The target is a DUF2922 domain-containing protein from unclassified Caudoviricetes.

Target sequence: MAKRVTVDYKNGETRHFEAEETSDIENAVMGLCDTIMFPLTNGTMQVIYIPNTIGINFEPEEIEVYGDGETE

Starting antibody Fv, with heavy and light chains each numbered sequentially: VH: EVQLVESGGGLVQPGRSLRLSCTASGFIFSAHSMDWVRQAPGKGLEWVAEILGYTNGHHTEYAESVKGRFTISRDDSKSIVYLQMNSLRTEDTALYYCTRENYIFRNYQLLLVMDVWGKGTTVTVSS VL: DIQMTQSPSSVSASVGDRVTITCRASQSIRGLVNWYQQKPGKAPKLLIYKASNLYSGVPSRFSGSGSGTDFTLTISSLQPEDFASYFCQQWLQLPWTFGGGTKVEME

Computed backbone of the complex, before any changes:
Amino acid sequence: MAKRVTVDYKNGETRHFEAEETSDIENAVMGLCDTIMFPLTNGTMQVIYIPNTIGINFEPEEIEVYGDGETE
Amino acid sequence: EVQLVESGGGLVQPGRSLRLSCTASGFIFSAHSMDWVRQAPGKGLEWVAEILGYTNGHHTEYAESVKGRFTISRDDSKSIVYLQMNSLRTEDTALYYCTRENYIFRNYQLLLVMDVWGKGTTVTVSS
Amino acid sequence: DIQMTQSPSSVSASVGDRVTITCRASQSIRGLVNWYQQKPGKAPKLLIYKASNLYSGVPSRFSGSGSGTDFTLTISSLQPEDFASYFCQQWLQLPWTFGGGTKVEME
């Protein structure tokens, strides 16, 4: 399930990513890794270096395709 | 118990140097970015400098008012962060705090905080 | 630099009173504000992060609110241990800046 990831960096920049999944969240919350990685919907991998950030928001994204008989 | 203890403050004349130390205990020091924050008498808090805890790049940042005069550094093997203060000015007079950066995860948000502070060490720059 | 303007600079209050402290940023900081408590001769302690999130171990009588440029810290029923100074801090960008503080003192 794709998710929107918003990263606020210490230099004041904000970046938005459309993630395919964010399963690395558990590693980040355990504090054992300085990085998280997640696949983007465009087929590339995004790496975020936690110490460069002031915050990361893993927003749930609703992916719905509505129409009679169009969604499987 | 997580603790930060600052030392090295004192009375110095303008133009002289001091080195502050902050000794950390009770946590994995190398994993944390560290900051110096100062508080002038009767004034608010002012951020001074940051050093990242990432060992491959102890990248540093400085407030404009101290850039070129102060140097933050760390020795992860001793769990100590330093502030080398050169060319001291009277406006550098303050109580200097060492503080730890940490990240809190809640409601799918990872957020930076300064969660532990030392008691501070006093620097007085006076003729 | 983002300026943080905090008011009032002091408030006299009694145990049981509701106390409200405000902080205004010179530009939108999108809720990236923390609040600290500082007792005389002691280090600051984190109370609230990202405008409204209560830090671990902080009593529920403390709350934060606000968005954009205007933020408040509220103590719903003041206790004897709450007489202290309180500071806001923006985390949107370096240099990180603090409000001037509010001293809450016994009437």

All structures and binding outcomes here are computational predictions, and none has been measured.

## Heavy leucine 112 to histidine

Replacing heavy leucine 112 with histidine is predicted to impair binding severely. In the parent, the best design so far, this CDR-H3 residue rests against target Ile54 and shares a backbone hydrogen bond with it. The candidate cannot be placed reliably on the target, so its contacts are unknown. A flat, polar ring may be a poor match for a site that fits leucine.

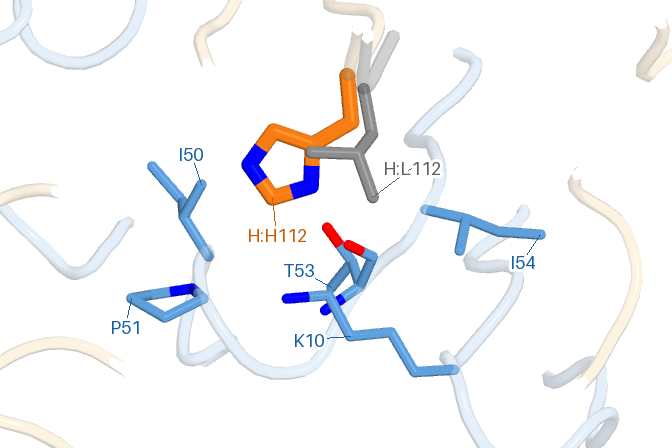
Heavy leucine 112 to histidine, laid onto the parent's pose, with the old side chain gray, the new one orange and target residues including Ile50 and Ile54 blue. Here and below, any dashes link polar atoms that lie close in one sampled model; only those that persist from model to model count as bonds in the text.

## Heavy serine 33 to arginine

Heavy serine 33 to arginine, in CDR-H1, comes out far behind in the prediction. The small serine only grazes target Lys10 and Pro51, and the arginine candidate yields no trustworthy complex. A long, positive side chain could crowd this spot and repel the target lysine.

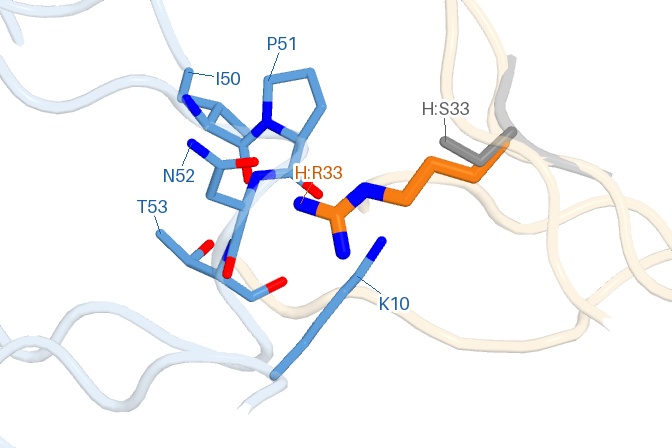
Heavy serine 33 to arginine, laid onto the parent's pose near target Lys10 and Pro51.

## Heavy leucine 111 to isoleucine

Changing heavy leucine 111 to isoleucine leaves predicted binding about the same. Either isomer at this CDR-H3 position makes only light contact with target Ile54 and Gly55, so branching seems to matter little. Elsewhere, heavy Thr55 and Asn56 gain hydrogen bonds to target Asp34 and Asn52, respectively, while heavy Tyr54 stops resting against that aspartate. The parent is kept.

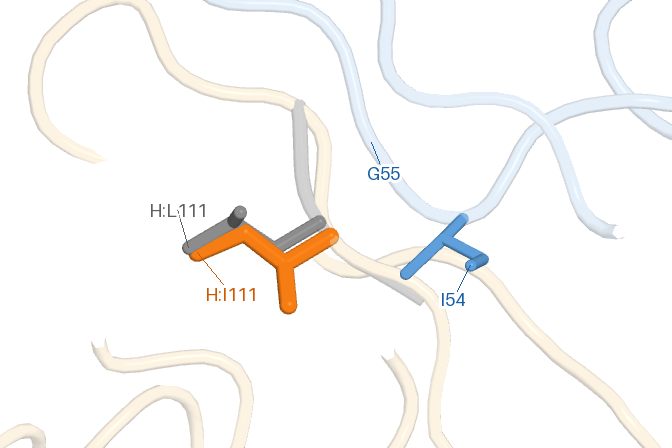
Heavy leucine 111 to isoleucine, beside target Ile54 and Gly55.

## Heavy tyrosine 54 to lysine

With heavy tyrosine 54 changed to lysine, the candidate is predicted to bind about as well as the parent. The CDR-H2 tyrosine lies against target Asp34 and Tyr49, whereas lysine finds no lasting partner, even with the aspartate nearby. A new hydrogen bond from heavy Thr55 to target Asp34 may offset the loss. Tyrosine stays.

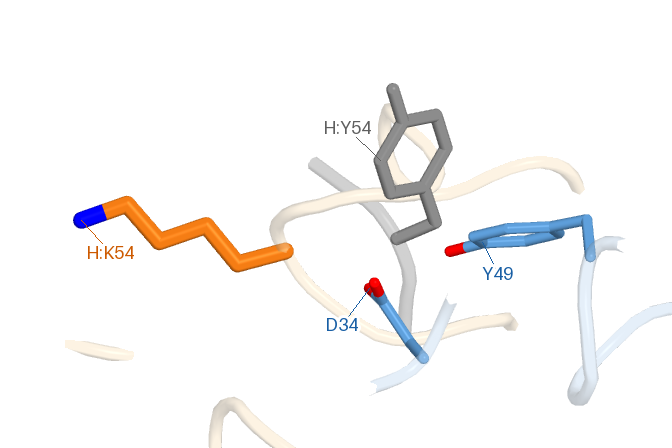
Heavy tyrosine 54 to lysine, with target Asp34 and Tyr49.

## Heavy tyrosine 103 to aspartate

Heavy tyrosine 103 to aspartate is predicted to diminish binding. This CDR-H3 tyrosine presses against target Ile50 and hydrogen-bonds to the target backbone at Ile50 and Thr53. Aspartate keeps only a faint contact with the isoleucine. It is probably too short, and its charged carboxylate offers neither the ring's surface nor the hydroxyl's hydrogen bond donor.

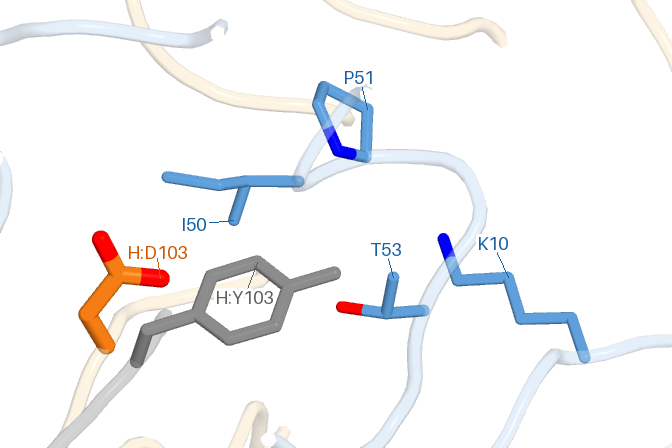
Heavy tyrosine 103 to aspartate, with target Lys10, Ile50, Pro51 and Thr53.

## Light arginine 30 to lysine

Light arginine 30 to lysine, in CDR-L1, comes out level in the prediction. Arginine forms a salt bridge with target Asp8 and a hydrogen bond with target Thr14, while lysine merely brushes them. Keeping the positive charge may be enough, or these bonds may contribute little. The parent retains arginine.

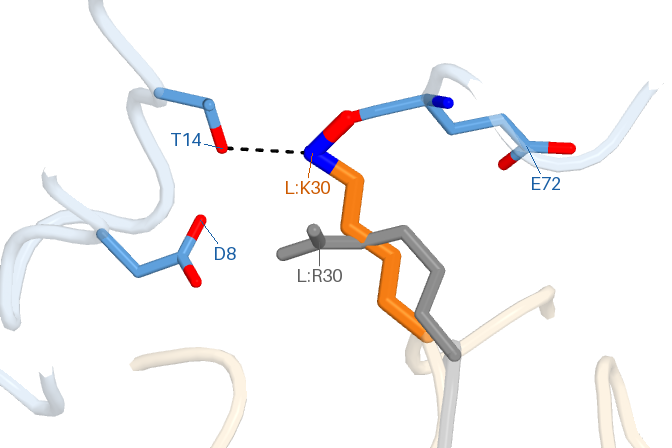
Light arginine 30 to lysine, near target Asp8 and Thr14.

## Heavy phenylalanine 105 to lysine

Replacing heavy phenylalanine 105 with lysine is predicted to improve binding. The CDR-H3 phenylalanine sits against target Val29 and Phe58, whereas lysine lightly meets target Glu26 and Val29. Heavy Thr55 also settles against target Asp34, and heavy Leu110 loses its packing with target Ile50. These contacts do not clearly explain the gain, though a positive charge may suit the neighborhood of the acidic Glu26. This candidate becomes the parent.

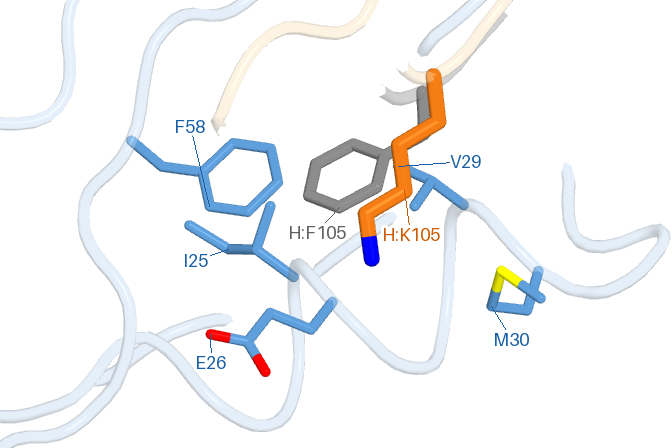
Heavy phenylalanine 105 to lysine, near target Glu26, Val29 and Phe58.

## Heavy leucine 110 to valine

The candidate changing heavy leucine 110 to valine is predicted to bind worse. Valine preserves this CDR-H3 position's packing and backbone hydrogen bond with target Ile56 and adds contact with target Val29, while light Leu32 gains contact with target Asp8. However, heavy Leu52, Thr55 and Gln109 lose their packing against target Pro51, Asp34 and Asn57, respectively. The shorter side chain may shift how the antibody sits, at a cost to the wider interface.

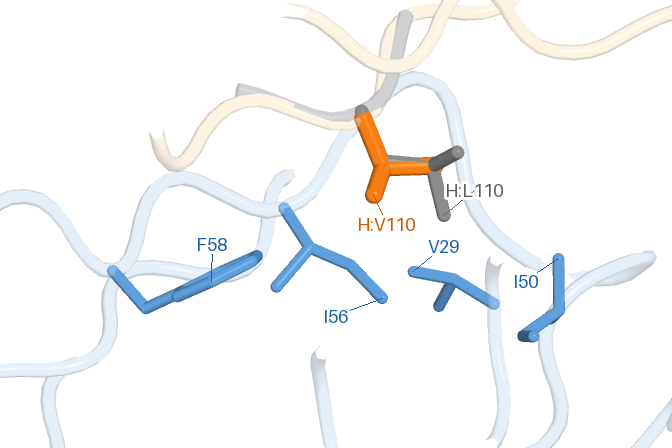
Heavy leucine 110 to valine, among target Val29, Ile50, Ile56 and Phe58.

## Heavy leucine 112 to valine

Heavy leucine 112 to valine falls far behind the parent in the prediction. Valine keeps both the packing and the backbone hydrogen bond with target Ile54. The visible change is at heavy Tyr103, which gives up its bonds to the target backbone at Ile50 and Thr53 and engages target Val29 instead. Leucine's shape may help hold that tyrosine in place, which would explain why being hydrophobic is not enough.

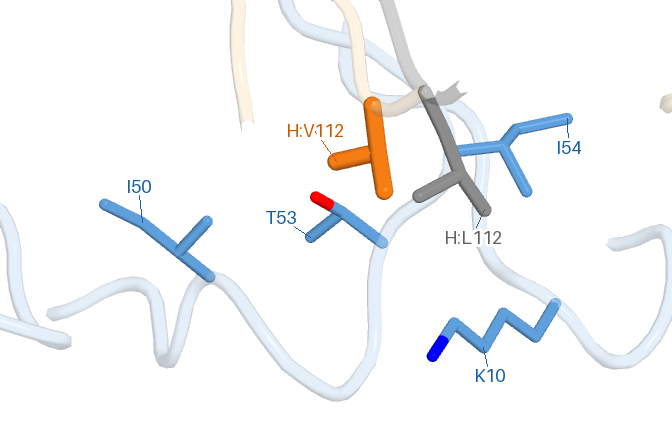
Heavy leucine 112 to valine, with target Ile50, Thr53 and Ile54.

## Heavy leucine 112 to tryptophan

Changing heavy leucine 112 to tryptophan is predicted to diminish binding sharply. Where leucine fits against target Ile54, the tryptophan candidate gives no dependable bound arrangement to inspect. Its bulky indole plausibly overfills a space suited to leucine.

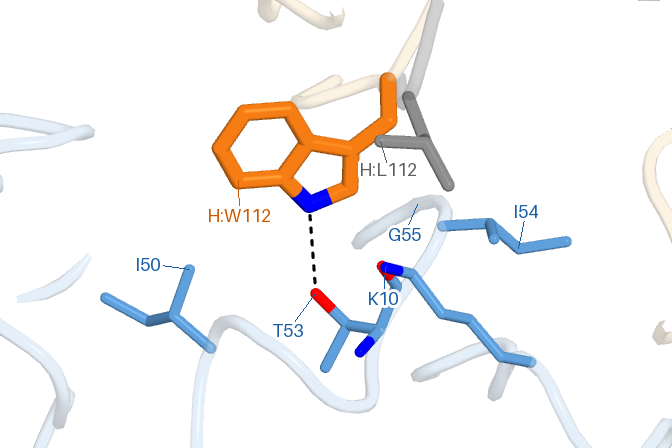
Heavy leucine 112 to tryptophan, laid onto the parent's pose near target Ile50, Thr53 and Ile54.

## Light leucine 32 to tyrosine

Light leucine 32 to tyrosine is predicted to boost binding. The CDR-L1 leucine only skims target Ile54. Tyrosine lies against both Ile54 and Asp8 of the target and hydrogen-bonds to the aspartate, so a ring tipped with a hydroxyl appears to suit this mixed nonpolar and acidic patch.

Elsewhere, heavy Lys105 gains a hydrogen bond to the backbone of target Ile25, and heavy Leu110 meets target Met30. Packing is lost between heavy Gln109 and target Asn57, and between light Trp96 and target Ile54. The candidate becomes the parent, carrying heavy Lys105 and light Tyr32.

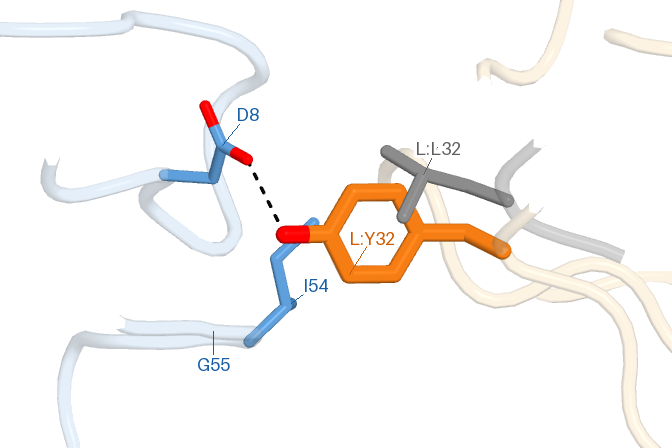
Light leucine 32 to tyrosine, with target Asp8, Ile54 and Gly55.

## Heavy leucine 112 to tryptophan, with light Tyr32

On the updated parent, heavy leucine 112 to tryptophan is again predicted to bind far worse. This time the contacts can be read. Tryptophan retains leucine's interactions with target Ile54, adds packing with target Met30 and Ile50, and hydrogen-bonds to target Ile50 and Thr53.

Meanwhile, heavy Tyr103 loses its bond to the backbone of target Thr53, heavy Lys105 loses its bond to target Ile25, and heavy Leu110 parts from target Met30. The indole seems to win contacts at its neighbors' expense, a reminder that one well-connected residue need not improve the whole loop.

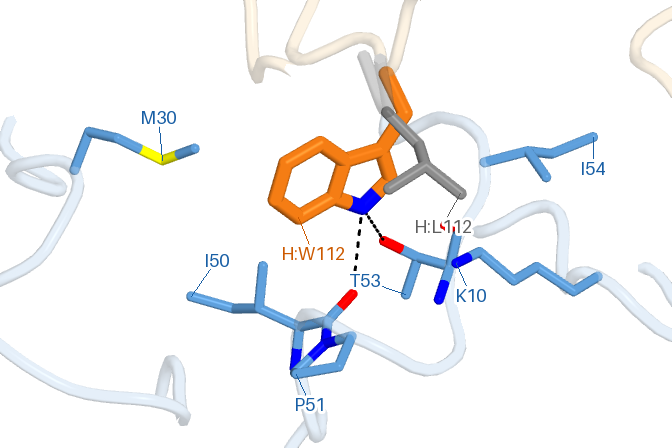
Heavy leucine 112 to tryptophan, among target Met30, Ile50, Thr53 and Ile54.

## Heavy isoleucine 28 to threonine

Replacing heavy isoleucine 28 with threonine makes no clear difference to predicted binding. Both residues at this CDR-H1 position just reach target Gly31 and Leu32. Such a marginal contact probably has little preference between nonpolar and polar side chains, and the parent stands.

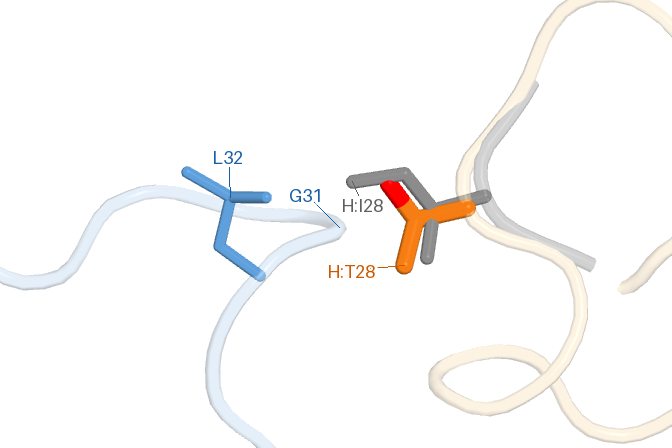
Heavy isoleucine 28 to threonine, beside target Gly31 and Leu32.

## Light glutamine 93 to tyrosine

Light glutamine 93 to tyrosine, in CDR-L3, roughly ties with the parent in the prediction. Glutamine brushes the target at Lys10, Asn11 and Gly12. Tyrosine rests more fully on that glycine, and light Leu92 gains contact with target Ile54. The extra packing brings no evident benefit, so the replacement is not carried forward.

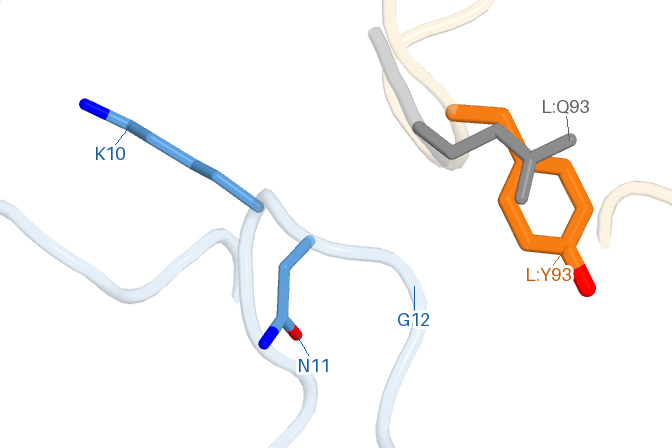
Light glutamine 93 to tyrosine, with target Lys10, Asn11 and Gly12.

## Light leucine 94 to valine

When light leucine 94 changes to valine, predicted binding holds about steady. The parent has a backbone hydrogen bond between this CDR-L3 residue and target Lys10, which dwindles to a slight contact in the candidate. That bond may be dispensable because heavy Glu50 and Glu101 also hold the lysine. Leucine remains.

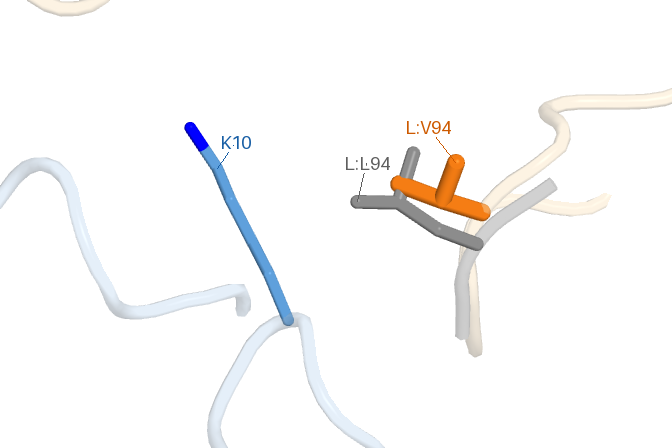
Light leucine 94 to valine, next to target Lys10.

## Light tryptophan 91 to leucine

Light tryptophan 91 to leucine comes out ahead in the prediction. Neither side chain at this CDR-L3 position does more than graze target Ile54. Nearby, though, light Leu94 now nestles against target Lys10, and light Trp96 regains its contact with target Ile54. The benefit looks indirect, with the smaller residue perhaps letting the loop settle closer. This replacement is kept.

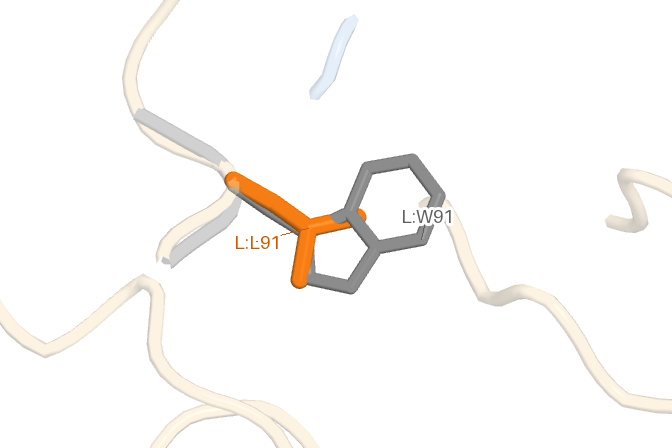
Light tryptophan 91 to leucine, with no target residue close enough to be drawn.

## What the predictions favor

The best design overall combines heavy phenylalanine 105 to lysine, light leucine 32 to tyrosine and light tryptophan 91 to leucine. It is predicted to bind far better than the starting antibody, and its interface is modelled with confidence.

Final sequence: VH: EVQLVESGGGLVQPGRSLRLSCTASGFIFSAHSMDWVRQAPGKGLEWVAEILGYTNGHHTEYAESVKGRFTISRDDSKSIVYLQMNSLRTEDTALYYCTRENYIKRNYQLLLVMDVWGKGTTVTVSS VL: DIQMTQSPSSVSASVGDRVTITCRASQSIRGYVNWYQQKPGKAPKLLIYKASNLYSGVPSRFSGSGSGTDFTLTISSLQPEDFASYFCQQLLQLPWTFGGGTKVEME

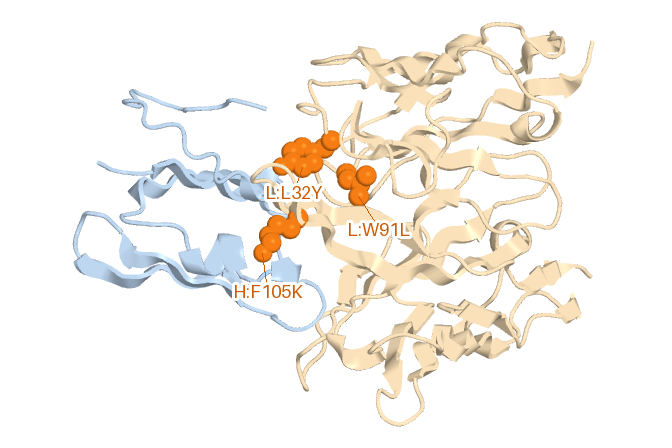
The whole final complex, with the target pale blue, the antibody pale orange and the side chains that differ from the start as orange spheres.

The predictions favor a CDR-H3 that pairs with the target's backbone, with heavy Tyr108, Leu110 and Leu112 bonding to target Phe58, Ile56 and Ile54, respectively. Side chains still matter along this stretch: leucine is preferred to valine at heavy 110, and strongly preferred to histidine, valine and tryptophan at heavy 112. At heavy 103, tyrosine supplies both a ring against target Ile50 and hydrogen bonds to the target backbone.

Around this core, heavy Glu50 and Glu101 form salt bridges with target Lys10 while light Trp96 lies against it, although none of these positions is tested by a replacement. Lysine is favored at heavy 105, where in the final model it bonds to the target backbone at Ile25, Glu26 and Ala28. Tyrosine at light 32 spans target Asp8 and Ile54, and leucine is favored over the bulkier tryptophan at light 91. Heavy 28, 54 and 111 and light 30, 93 and 94 tolerate the replacements tried, with no predicted gain.

The predictions argue against arginine at heavy 33, near target Lys10, against a short acidic residue at heavy 103, and against altering the size or shape of heavy Leu110 and especially Leu112, even when the new side chain adds contacts of its own.